Biochemist: The target is a J domain-containing protein from ants (Formicidae), or possibly one domain of it. Its sequence is: MKMRLNYYKVLGCNKDSTQEEIKHAYHRRLLQFHPDKNDAVDIQEFHDVKEAWRVLGYPQCRKKYDAACKQEQLEEQDSPVYARLTPHELEESALEDTLFYRCRCGENYFIERQALRKKNTVLQVMCDGCTLIIIVET

The starting design is a 93-residue minibinder: GMTVKQLKAEHRRKLRRFRRKVRERLAEIIRKRRRQLRKNIKGQGKDLVDFYKQQFRDYVKRKRKKQKRLGKKRIKKMKKRYRRELKILRRKQ

Backbone model:
Amino acid sequence: MKMRLNYYKVLGCNKDSTQEEIKHAYHRRLLQFHPDKNDAVDIQEFHDVKEAWRVLGYPQCRKKYDAACKQEQLEEQDSPVYARLTPHELEESALEDTLFYRCRCGENYFIERQALRKKNTVLQVMCDGCTLIIIVET
Amino acid sequence: GMTVKQLKAEHRRKLRRFRRKVRERLAEIIRKRRRQLRKNIKGQGKDLVDFYKQQFRDYVKRKRKKQKRLGKKRIKKMKKRYRRELKILRRKQ
Repeated sequence: MKMRLNYYKVLGCNKDSTQEEIKHAYHRRLLQFHPDKNDAVDIQEFHDVKEAWRVLGYPQCRKKYDAACKQEQLEEQDSPVYARLTPHELEESALEDTLFYRCRCGENYFIERQALRKKNTVLQVMCDGCTLIIIVET
Repeated sequence: GMTVKQLKAEHRRKLRRFRRKVRERLAEIIRKRRRQLRKNIKGQGKDLVDFYKQQFRDYVKRKRKKQKRLGKKRIKKMKKRYRRELKILRRKQ
């Protein structure tokens, strides 16, 4: 999972905004965060506004940015989640230190008991026989 | 019960199946993205077409590298589990 600065949120507009709406949003943010007019302004916020305009203010750059964001969203879907589980839903295996969960593909997810000892964490486990994952919340 | 020979054969069979499924899934994902690329470039100018094509090539490289890394990690765990199962079986026989 990758975090990308959301330029639409930086400017206070959205993906469906027209180029003119984006221009007006940019000018509003410039006035709000301009260093000369606001003693409490975070210089980083002003630079983020300028960076967002550099991309969203030009249609070809905007198309590339939108395509990159869509690609990142699609990549997150490449590893579909079969189930979200707690440790109680895992089954004991023949190996005392190993738990398992059955996959619809006929093989299993194997989880070491030691990995479950750390509480308030999230484990991602891939099936032994396919590429589906489960998410185990401790 | 299961013999050492049977356990070894089962382990080899599981490794072959896993490697096959990873390859098939990767091929499926790439085919799906190539189909989307063709839709995205339809009617677009050369600059945007080149951008989408480069984006696709970069995606394929990243995905192959990621799948190779994850596959190696899973195979290592499968081998570790096999060695423990083998040790337990030999103690019973």

Where does it sit?

Structural biologist: Its two helices lie across a helical stretch of the target, roughly K64 to D78, and a patch of strands and loops that includes L95, D97 and M126 to T131. Every structure and outcome here comes from a prediction model, not from measurement.

Biochemist: What does R25→Y do in the binder's first helix?

Structural biologist: R25 hydrogen-bonds to the backbone of target D78 and rests against T131. The replacement is predicted to impair binding. The model cannot place this mutant reliably, so I can only infer that the spot prefers arginine's flexible, charged side chain to a ring.

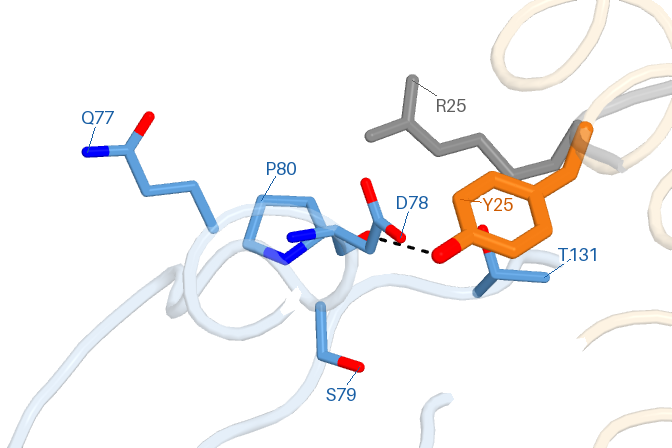
R25→Y, with the old side chain in gray, the new one in orange, and target residues including D78 and T131 in blue. Only one of the repeated predictions is pictured each time, with dashes for its possible hydrogen bonds; the text goes by what most predictions agree on, which may be fewer bonds.

Biochemist: And R84→K, in the second helix?

Structural biologist: R84 touches target L95 and forms a salt bridge with D97. Predicted affinity is higher, and this mutant becomes the working design. Lysine keeps both contacts, while binder R25 gains a hydrogen bond to the target's Q77 backbone and binder F51 reaches target A67. Perhaps the shorter side chain lets the helices settle better.

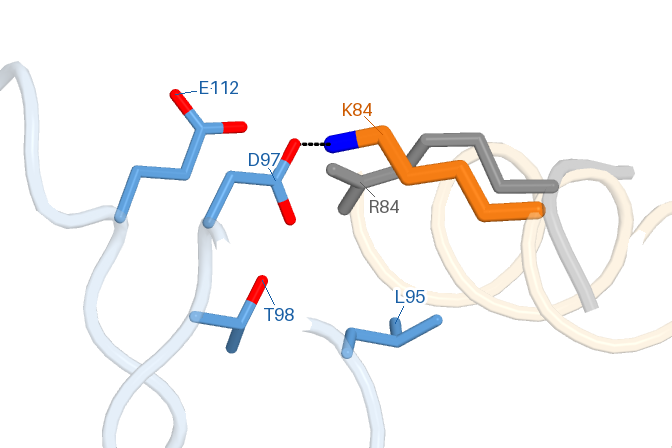
R84→K beside target L95 and D97.

Biochemist: What about K21→N?

Structural biologist: K21, in the first helix, lies against target C130. The predicted effect is negative. Asparagine trades that contact for a hydrogen bond to the backbone of target G129, which apparently does not make up for the packing of lysine's long chain.

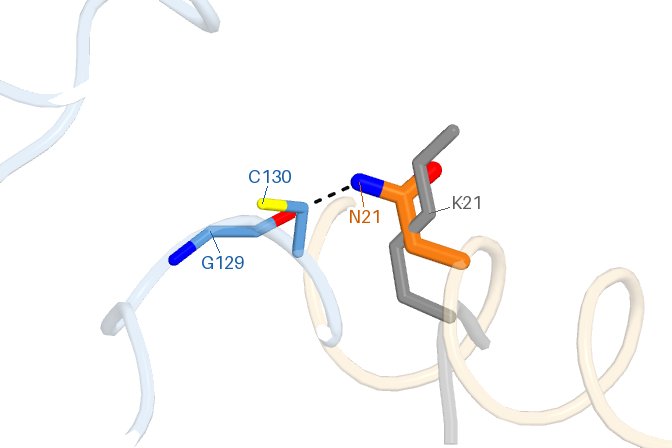
K21→N with target G129 and C130.

Biochemist: How does I29→K fare?

Structural biologist: I29, further along that helix, leans on target D78. This mutant is far less likely to bind, by the model. Lysine still touches D78, and binder I88 meets target L95, but binder R25 loses both backbone hydrogen bonds and F51 leaves target A67. A positive charge beside an aspartate looks attractive, yet here it may disturb the neighboring arginine.

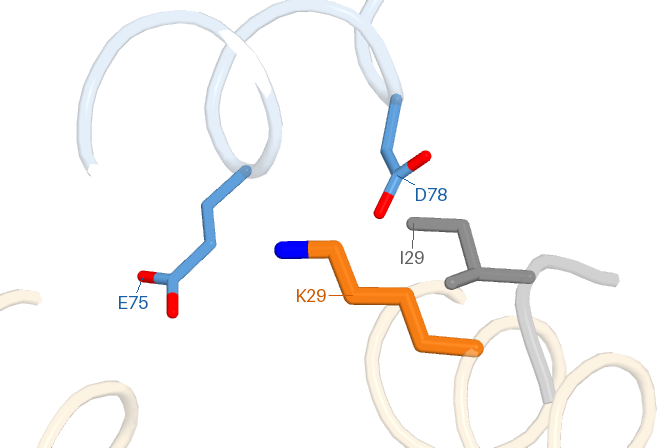
I29→K near target E75 and D78.

Biochemist: What happens with R25→G?

Structural biologist: In the working design, R25 bonds to the backbone of target Q77 and D78 and touches T131. Glycine is expected to hurt badly, and no trustworthy arrangement emerges. It removes the side chain altogether and probably loosens the helix too.

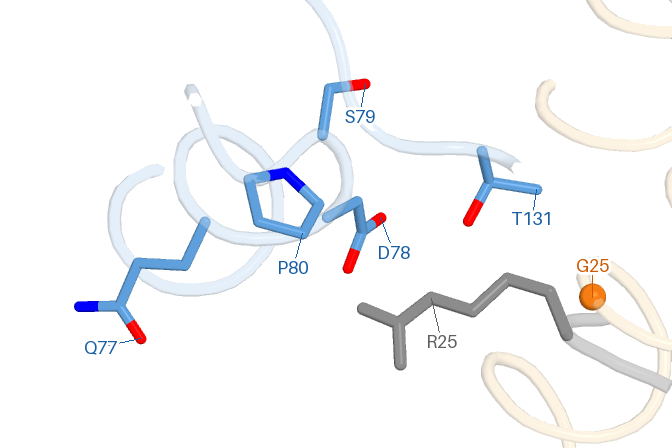
R25→G with target Q77, D78 and T131.

Biochemist: And the pair K14→L/K84→F?

Structural biologist: K14, in the first helix, forms a salt bridge with target E107, while K84 pairs with D97 and touches L95. Predicted affinity is much lower, and the binder's position becomes uncertain. Losing two charge pairs is a plausible cause, though this mutant cannot separate the replacements.

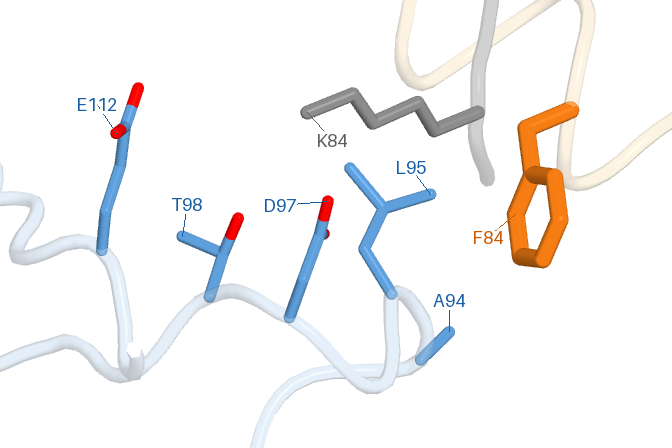
K84→F near target L95, D97 and E112.

Biochemist: What does K14→H do alone?

Structural biologist: It replaces the lysine that lies along target E107 and pairs with its charge. The predicted effect is negative. Histidine only grazes E107, and binder R25, Y59 and R74 lose contacts with target Q77, Q71 and M126, respectively. Being shorter and mostly neutral, it is probably a poor partner for glutamate.

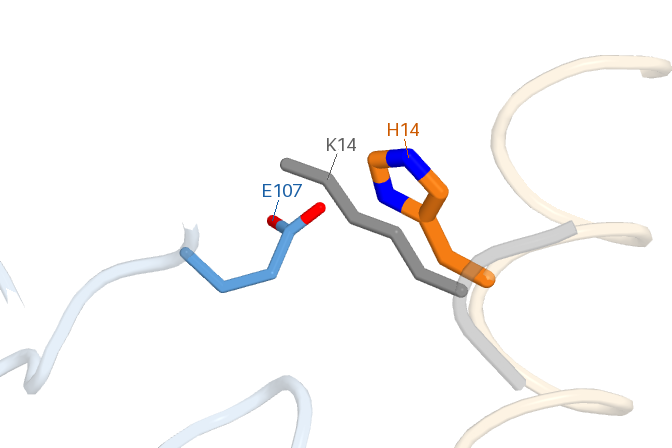
K14→H opposite target E107.

Biochemist: How about F18→N/R25→L?

Structural biologist: F18, in the first helix, sits against target M126, and R25 holds the backbone of Q77 and D78. Together the replacements are predicted to impair binding severely, leaving no dependable structure. Leucine's side chain cannot hydrogen-bond and asparagine offers methionine little nonpolar surface, so either or both could be responsible.

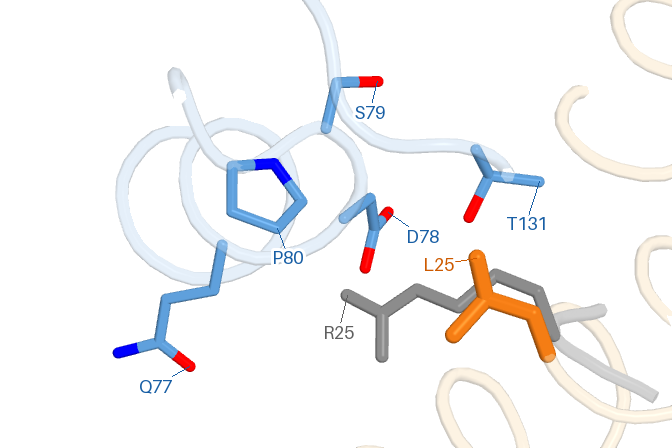
R25→L, overlaid on the earlier design's pose, with target Q77, D78 and T131.

Biochemist: And R81→W/I88→V, in the second helix?

Structural biologist: R81 lies across target L95 and F110 and forms a salt bridge with D128, whereas I88 just brushes L95. By the model, this mutant is much less likely to bind, and its placement is unresolved. I suspect the loss of arginine's combined packing and charge, but neither replacement is isolated.

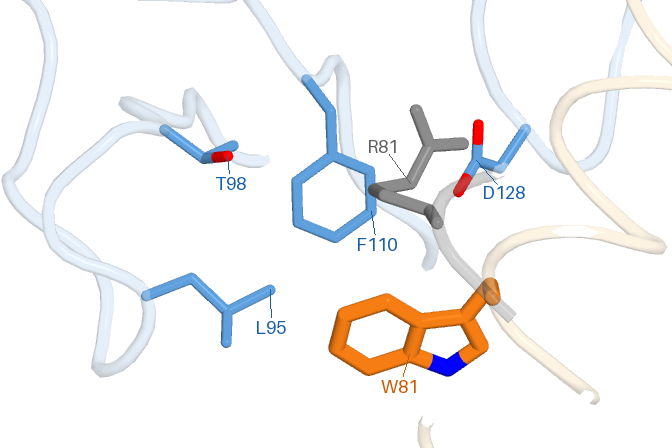
R81→W among target L95, F110 and D128.

Biochemist: What comes of Y59→A?

Structural biologist: Y59, in the second helix, contacts target Q71 and E75 and hydrogen-bonds to D78. Alanine is predicted to improve binding, so it joins K84 in the working design. It scarcely reaches Q71 and E75, and binder R25 loses its bond to target Q77. The contacts do not explain the gain.

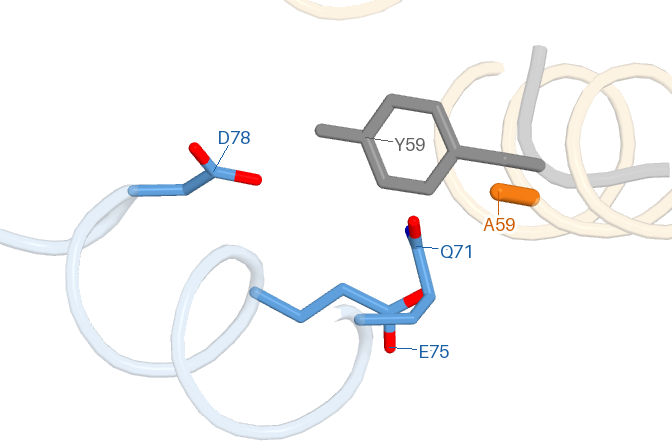
Y59→A facing target Q71, E75 and D78.

Biochemist: And Q55→L, one turn away?

Structural biologist: Q55 hydrogen-bonds to the backbone of target A67 and touches Q71. Predicted affinity is about the same, so glutamine stays. Leucine nestles against target A67 and A68, and binder A59 meets Q71, while binder F51 and K63 lose their packing with target A67 and D78. The gains and losses may simply cancel.

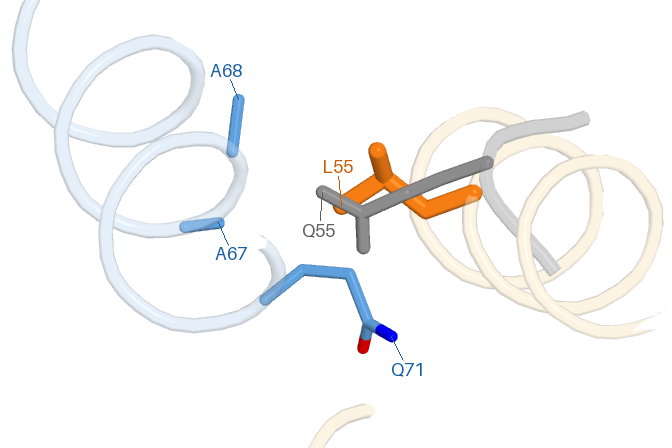
Q55→L with target A67, A68 and Q71.

Biochemist: What about D47→N?

Structural biologist: D47, early in the second helix, forms a salt bridge with target K64. The predicted effect is strongly negative, and the model finds no convincing placement. Asparagine is nearly the same size as aspartate, which suggests that the negative charge is what matters.

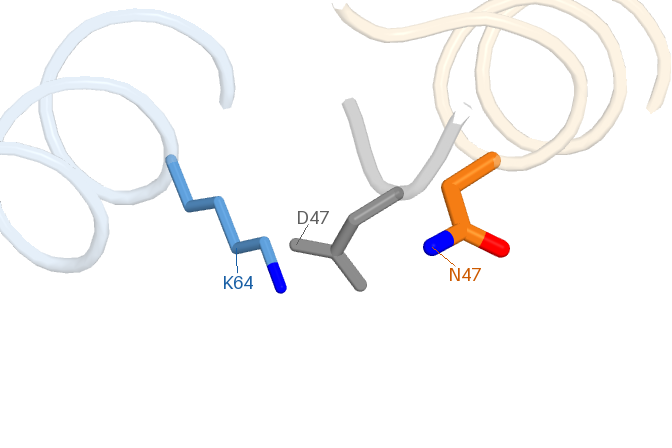
D47→N, overlaid on the earlier design's pose, beside target K64.

Biochemist: How does F18→M compare?

Structural biologist: F18 rests on target M126. The predicted effect is neutral, and the working design keeps phenylalanine. Methionine lies against target D128 instead, and binder R74 gains a hydrogen bond to the backbone of target C130. This position seems able to accommodate another sizable nonpolar side chain.

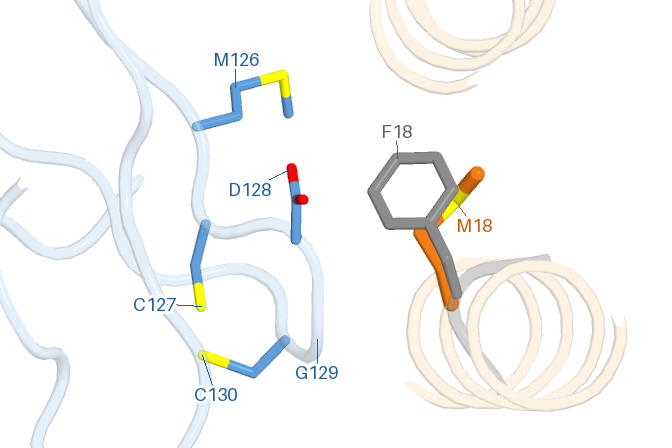
F18→M alongside target M126 to C130.

Biochemist: What does R25→Y do now that K84 and A59 are present?

Structural biologist: Here R25 bonds to the backbone of target D78 and touches T131. Tyrosine is again expected to hurt. This time it visibly keeps both contacts, and binder K32 pairs with D78, but binder K14 loses its salt bridge to target E107 and binder K63 its packing against D78. Arginine's charge or shape probably contributes something beyond the hydrogen bond.

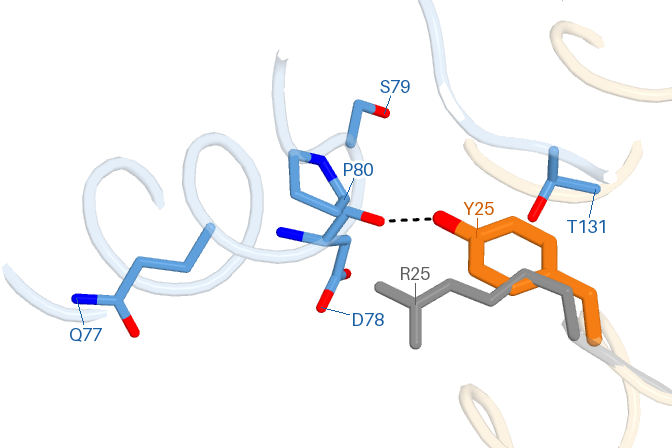
R25→Y with target Q77 to P80 and T131.

Biochemist: And R33→W?

Structural biologist: R33, in the first helix, lies against target L74, hydrogen-bonds to its backbone and forms a salt bridge with D78. Predicted affinity is lower. Tryptophan covers L74 and E75 but makes neither polar interaction, and binder F51 slips off target A67. Bulk seems a poor substitute for charge on this acidic surface.

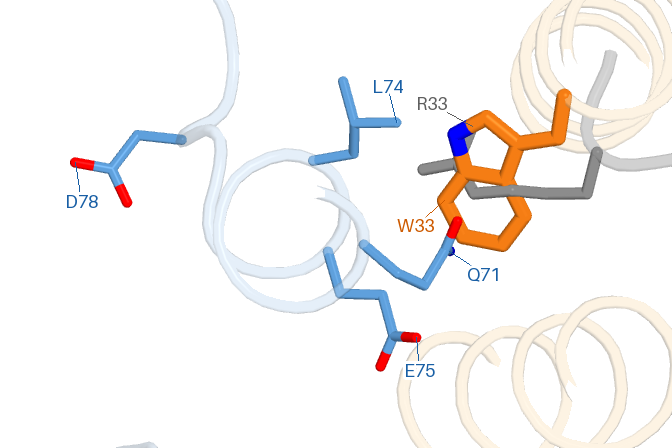
R33→W near target L74, E75 and D78.

Biochemist: What about L48→M/R74→Q?

Structural biologist: Both are in the second helix. L48 contacts target K64, while R74 now only skims F110, V125, M126 and D128. This mutant is more likely to bind, by the model, and becomes the working design. M48 spans target K63 and K64, and binder Q44 gains a hydrogen bond to that K63. Q74 sits against target M126, hydrogen-bonding to its backbone and to D128. A closer fit at either place could account for the gain.

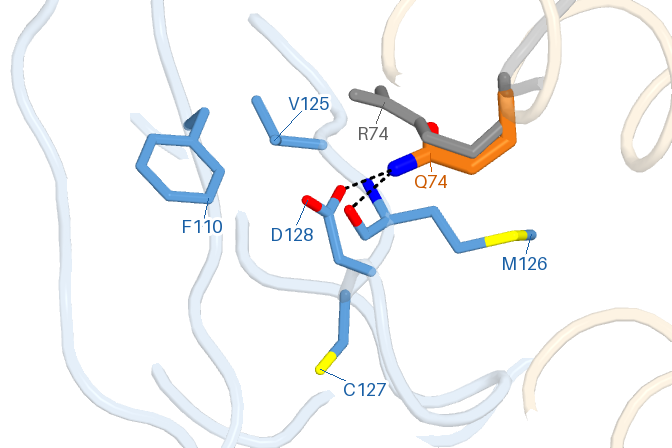
R74→Q with target F110, M126 and D128.

Biochemist: Which design comes out best overall?

Structural biologist: The one carrying L48→M/Y59→A/R74→Q/R84→K. Its predicted affinity is much higher than the starting design's, and its interface is modelled with confidence. Its sequence is: GMTVKQLKAEHRRKLRRFRRKVRERLAEIIRKRRRQLRKNIKGQGKDMVDFYKQQFRDAVKRKRKKQKRLGKKQIKKMKKRYRKELKILRRKQ

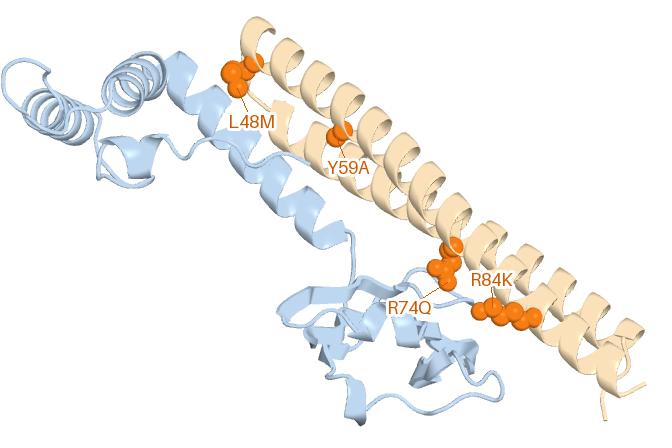
The whole final complex, with the target in pale blue, the binder in pale orange and the side chains that differ from the start as orange spheres.

Biochemist: So what does this target want from a binder?

Structural biologist: The predictions favor long, positive side chains along its acidic surface. In the binder's first helix, that means K14 for target E107, and R25 and R33 around target D78, with K21 and I29 supplying packing. In the second, R81 and K84 pair with target D128 and D97, although the case for those charges rests on double mutants. Target K64 calls for the opposite charge, from binder D47.

The predictions also favor a small alanine at binder position 59, and M48 together with Q74. They tolerate methionine at 18 and leucine at 55. They argue against neutralizing D47, shortening K14 or K21, putting lysine at 29, or exchanging R25 for tyrosine or glycine and R33 for tryptophan.